# A minibinder against a cyanobacterial AB hydrolase-1 domain

A histidine at the end of an exposed strand marks this site on an AB hydrolase-1 domain-containing protein from Cyanophyceae. Largely nonpolar helices flank the strand. All structures and outcomes here are computed, so statements about binding are predictions, not measurements.

Target: MNEVVVLKSQLTNHRVDLQDCTIFYQQSRLESSSIPILFLHGWGISTEPYTEVLKLLALYHTIIAPDLPSFGRSTYSELIPDYVSYSKFLLSFLEVLDLQQFHVVGHSFGGGIAITLSTFVR

Starting binder, 69 residues: SIYIFKSGNFALVTQSDDEAEVEMLKDIMEFMEEIEDIDDGDDEEAEKLLKELEKALERHYEEQKKKKQ

The binder's second strand pairs with target Val104 and Gly106, just before that histidine, His107. Its two helices cover the target surface from Tyr50 to His61. Each step mutates the baseline, the best design so far. Mutated residues are always the binder's, and the partners they contact are the target's.

## Step 1: Phe10 to Met, Lys68 to Glu

This pair is expected to help and becomes the baseline. On the binder's second strand, flexible Met10 keeps the ring's contact with target His107 and adds Gly106. Binder Glu36 moves its hydrogen bond from His107 to Tyr50. Position 68 has no steady contact, which suggests Met10 matters more, though neither is tested alone.

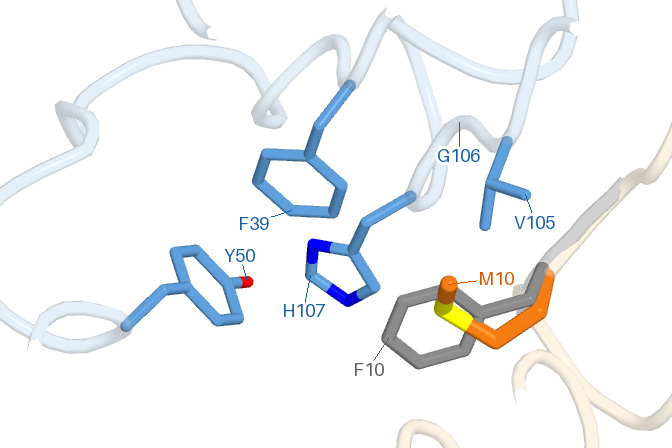
Phe10 to Met near target Gly106 and His107, with the old side chain gray, the new orange and target residues blue. The close-ups each come from a single predicted structure, whose polar contacts are dashed; a bond that most other predictions lack is treated as absent in the text.

## Step 2: Met10 to Leu, Glu21 to Ser, Leu25 to Val, Glu58 to Gln

These mutations are expected to hurt badly, and the binder cannot be placed reliably. In its first helix, Glu21 and Leu25 normally meet target His103. Shortening both may remove that support, but there are no dependable new contacts to check.

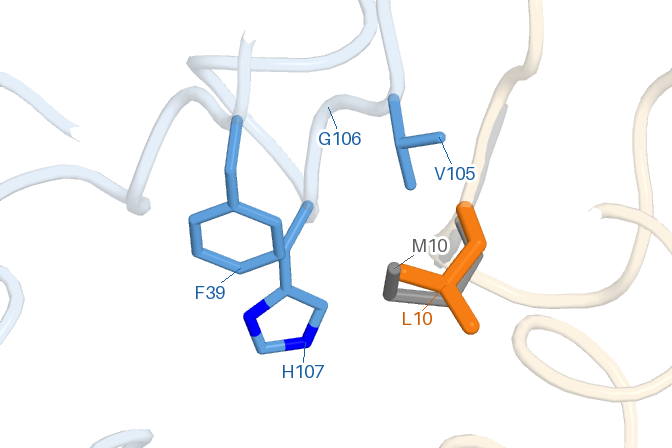
Met10 to Leu beside target Gly106 and His107.

## Step 3: Val13 to Tyr, Ile28 to Gln, Leu50 to Val, Leu53 to Met

A large loss is expected, and the binder shifts. Tyr13 keeps its backbone bond but leaves target Ala114 and Ile115 for a patch including Phe102 and Val121, perhaps because the ring outgrows valine's niche. Binder residues 50 and 53 also leave Val53 and Leu56.

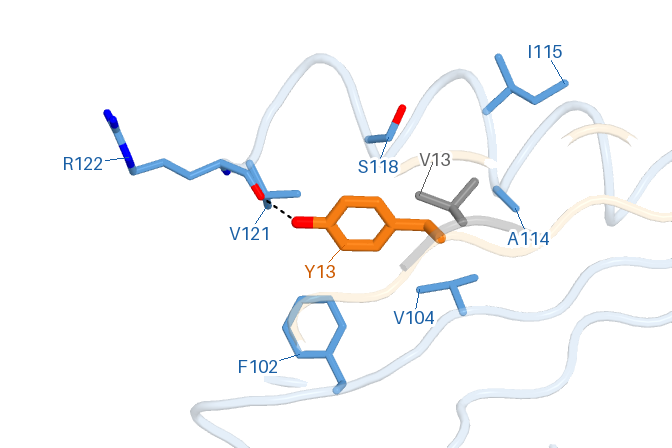
Val13 to Tyr among target Phe102, Ala114, Ile115 and Val121.

## Step 4: Leu12 to Phe, Leu50 to Met, Leu53 to Ala, Glu54 to Gln

The set is expected to hurt severely, leaving no trustworthy binding arrangement. Three mutations alter the second helix where it covers target Val53 and Leu56. Alanine offers little nonpolar surface there, though the cause remains unresolved.

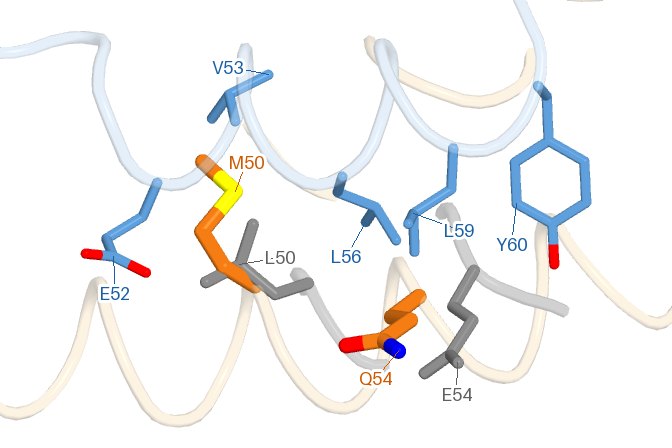
Leu50 to Met and Glu54 to Gln, overlaid on the earlier pose, near target Val53 and Leu56.

## Step 5: Asn9 to Tyr, Met10 to His, Leu12 to Met, Glu58 to Leu

Predicted binding suffers greatly. Tyr9 and Met12 add packing on target Ser108 and Val105, but His10 loses Gly106. The binder's first helix also releases Val53 and its Glu36 releases Tyr50, losses that may outweigh the gains.

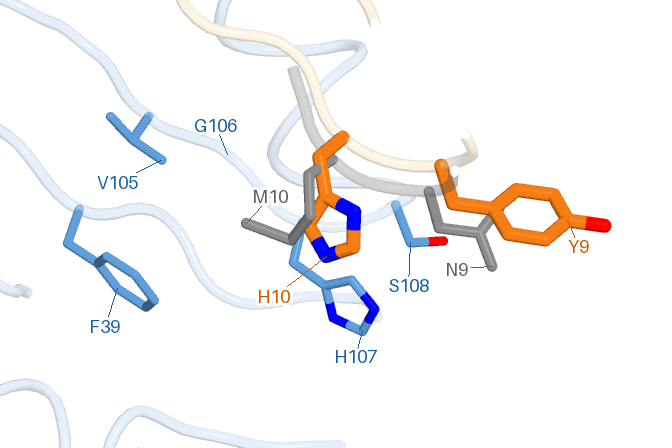
Met10 to His and Asn9 to Tyr beside target His107 and Ser108.

## Step 6: Val13 to Phe, Met32 to Leu, Glu54 to Met, Glu58 to Thr

This combination is expected to hurt. Like tyrosine, Phe13 abandons target Ala114 and Ile115. In the first helix, Leu32 retains Phe39 but misses Tyr50 and Val53, which the longer methionine reaches. Either change could contribute, despite Met54 adding contact with Glu52.

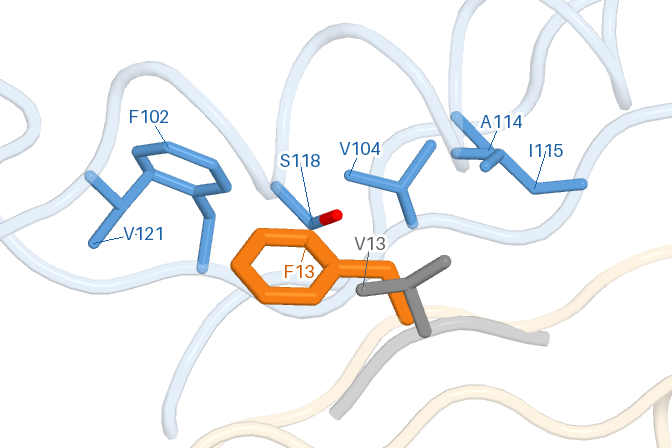
Val13 to Phe among target Phe102, Ala114, Ile115 and Val121.

## Step 7: Leu57 to Gly, Glu58 to Ile

Together they are expected to do serious harm. Binder Leu57 normally rests against target Leu57 and Tyr60. Glycine removes that side chain and tends to loosen helices, which may explain why positions 57 and 58 both disengage and binder Leu53 and Glu54 lose Leu56.

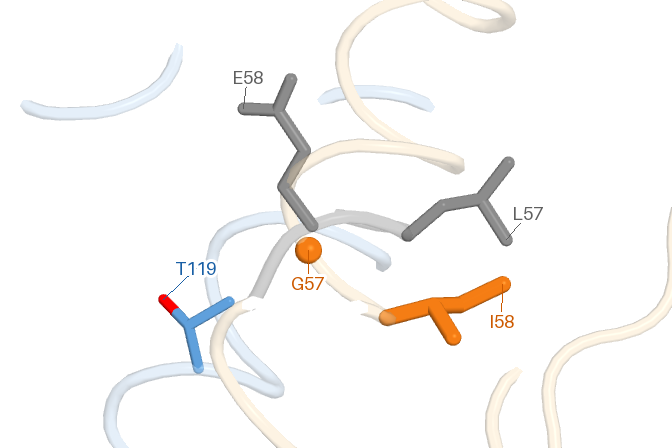
Leu57 to Gly and Glu58 to Ile, with the old binder overlaid on the new pose and target Thr119 drawn.

## Step 8: Ala11 to Val, Glu58 to Lys

Little change is expected, and the baseline stays. Val11 preserves alanine's backbone bond to target Gly106 and its packing on Gly111 and Ile115. Lys58 still touches Tyr60, suggesting that this contact tolerates either charge.

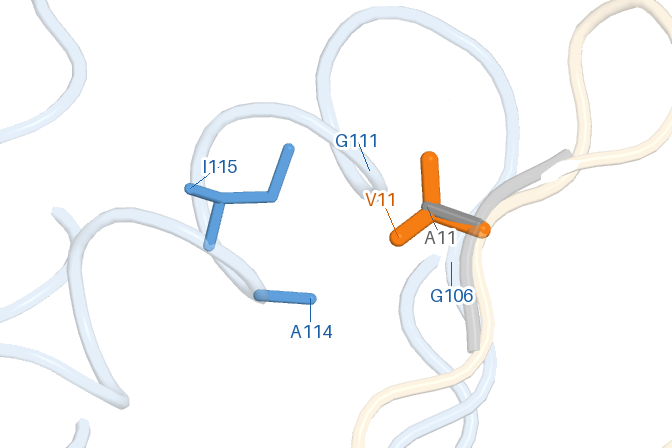
Ala11 to Val beside target Gly106, Gly111 and Ile115.

## Step 9: Ile2 to Leu, Ile4 to Val, Val13 to Leu, Leu57 to Asn

The predicted effect is harmful. Shorter Val4, on the first strand, only grazes target Ile115, and Leu13 leaves it. Asn57 trades packing on target Leu57 for a hydrogen bond to His61. Thinner nonpolar coverage is a plausible cause.

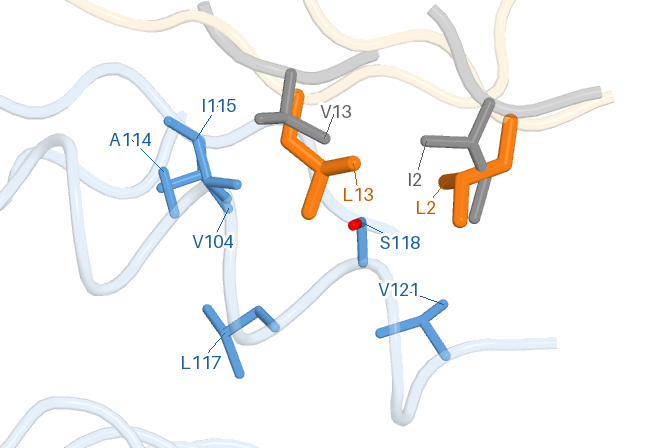
Val13 to Leu and Ile2 to Leu near target Ile115, Leu117 and Ser118.

## Step 10: Met10 to Thr, Ala11 to Gln

These are expected neither to help nor to hurt, and are not kept. Thr10 replaces packing with a hydrogen bond to target His107, while Gln11 retains alanine's contacts. Both strand positions apparently accept some polar side chains.

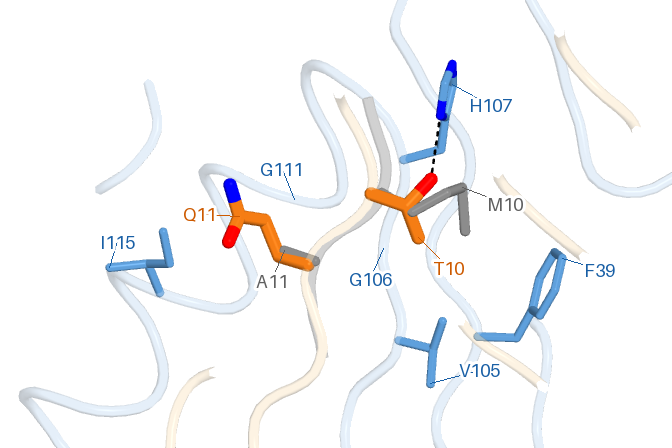
Met10 to Thr and Ala11 to Gln near target His107, Gly111 and Ile115.

## Step 11: Ile2 to Thr, Ala11 to Val, Leu12 to Ile, Ser16 to Gly

This variant is expected to bind less well. Val11 and Ile12 leave their contacts unchanged, but Thr2 scarcely reaches target Ser118, and binder Glu36 loses packing on Tyr50. Gly16 may also loosen its loop.

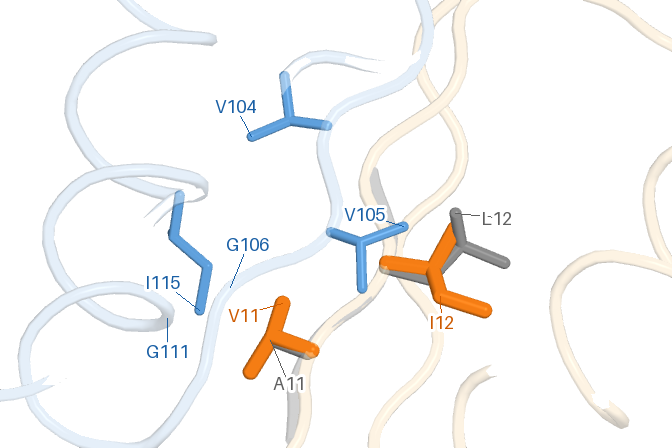
Ala11 to Val and Leu12 to Ile along target Val104, Val105 and Gly106.

## Step 12: Ala11 to Val, Gln15 to Met, Met29 to Val, Ala46 to Arg

The four are expected to help, and all enter the new baseline. Two previously idle helix positions engage: Val29 packs on target Val105, a nonpolar match, and Arg46 forms a salt bridge with Glu52. Val11 keeps the same partners and Met15 has no steady one. The new contacts plausibly explain the gain, though neither is isolated.

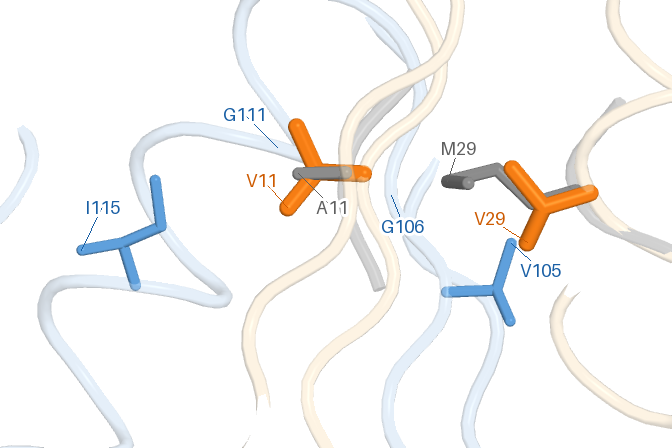
Ala11 to Val and Met29 to Val near target Val105, Gly111 and Ile115.

## Step 13: Val13 to Gln, Ile28 to Leu, Leu53 to Trp, Tyr61 to His

A steep decline is expected. Polar Gln13 leaves target Ala114 and Ile115. Trp53 spreads across target Val53, Leu56 and Leu57, perhaps crowding binder Ile35, which loses Val53. Positions 28 and 61 keep their partners.

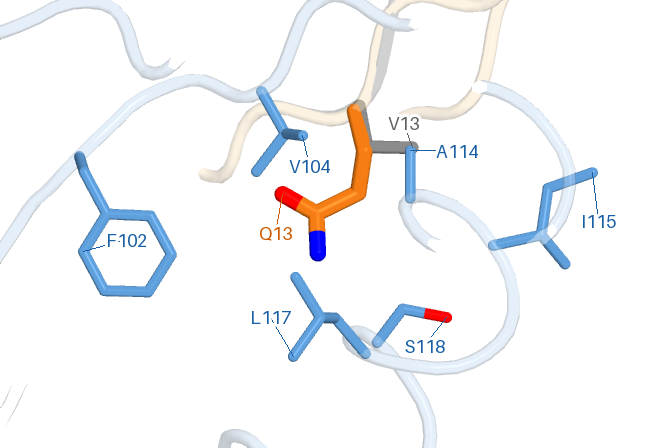
Val13 to Gln near target Val104, Ala114, Ile115 and Ser118.

## Step 14: Glu36 to Met, Lys65 to Glu

Here the mutations are expected to hurt. Met36 still packs on target Tyr50, and position 65 has no steady contact before or after. Binder Leu57 loses target Leu57, but the contacts offer no clear explanation.

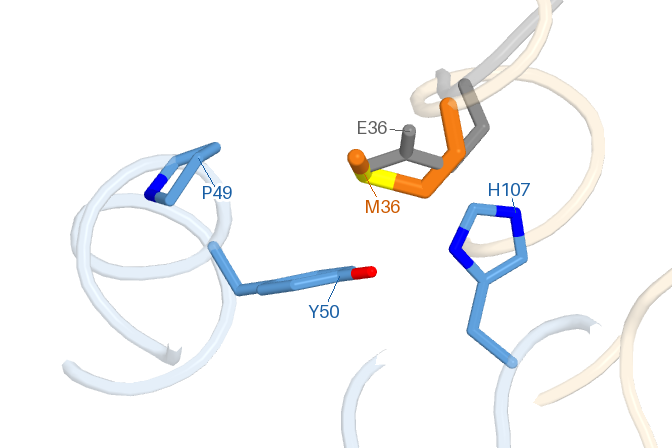
Glu36 to Met beside target Tyr50 and His107.

## Step 15: Val13 to Leu, Ile28 to Thr, Glu54 to Lys, Glu58 to Arg

Predicted binding holds about level, so the baseline stands. Leu13 again leaves target Ala114 and Ile115, and Thr28 only brushes target Leu57. Binder Met32 gains target Leu57 and Val105, possibly compensating, while Lys54 keeps Leu56. Leucine at 13 can evidently be tolerated.

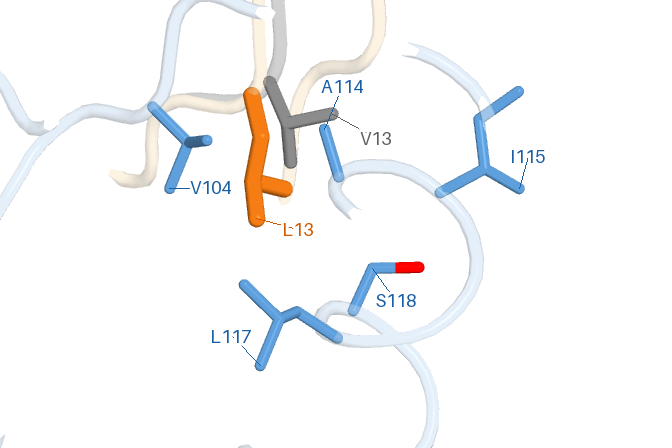
Val13 to Leu among target Val104, Ala114, Ile115 and Ser118.

## Step 16: Met24 to Leu, Glu36 to Arg

Both together are expected to hurt. Leu24 largely withdraws from target His61, although binder Tyr61 picks it up. Arg36 leaves Tyr50 for His107. Shorter reach at 24 or the reversed charge at 36 could be responsible.

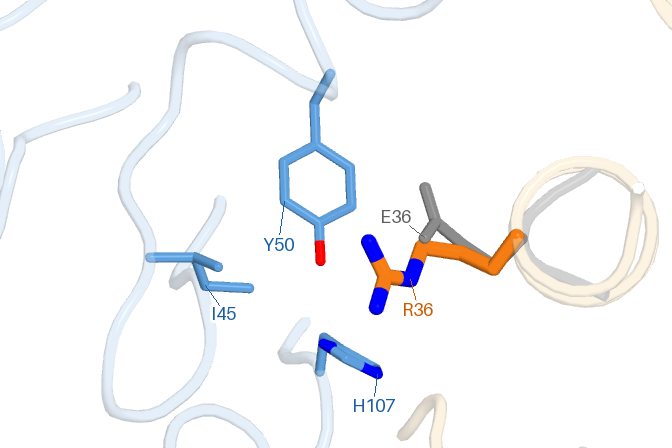
Glu36 to Arg near target Tyr50 and His107.

## The final design

The best design comes from step 12 and is predicted to bind better than the start, with a confidently modelled interface. It carries Met10, Val11, Met15, Val29, Arg46 and Glu68.

Final binder: SIYIFKSGNMVLVTMSDDEAEVEMLKDIVEFMEEIEDIDDGDDEEREKLLKELEKALERHYEEQKKKEQ

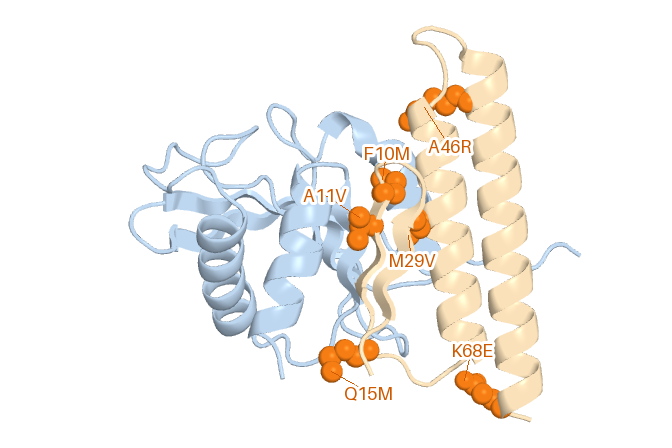
The final complex, with the target pale blue, the binder pale orange and side chains that differ from the start as orange spheres.

## What the target wants

The predictions favor a strand whose backbone pairs with target Val104, Gly106 and Ser108. Compact valine at binder position 13 suits Ala114 and Ile115, supported by isoleucines at 2 and 4. Positions 10 and 11 are more permissive.

On the helices, they favor nonpolar side chains: Leu25 against target Ile37, Val29 against Val105, Met32 against Phe39 and Val53, and leucines at 50, 53 and 57 over the stretch from Val53 to Tyr60. The preferred polar partners are Glu21 for His103, Glu36 for Tyr50 and Arg46 for Glu52.

They disfavor aromatic rings or glutamine at 13, glycine or asparagine at 57, and replacing Leu53 or Glu36. Because every step combines mutations, these preferences remain inferences.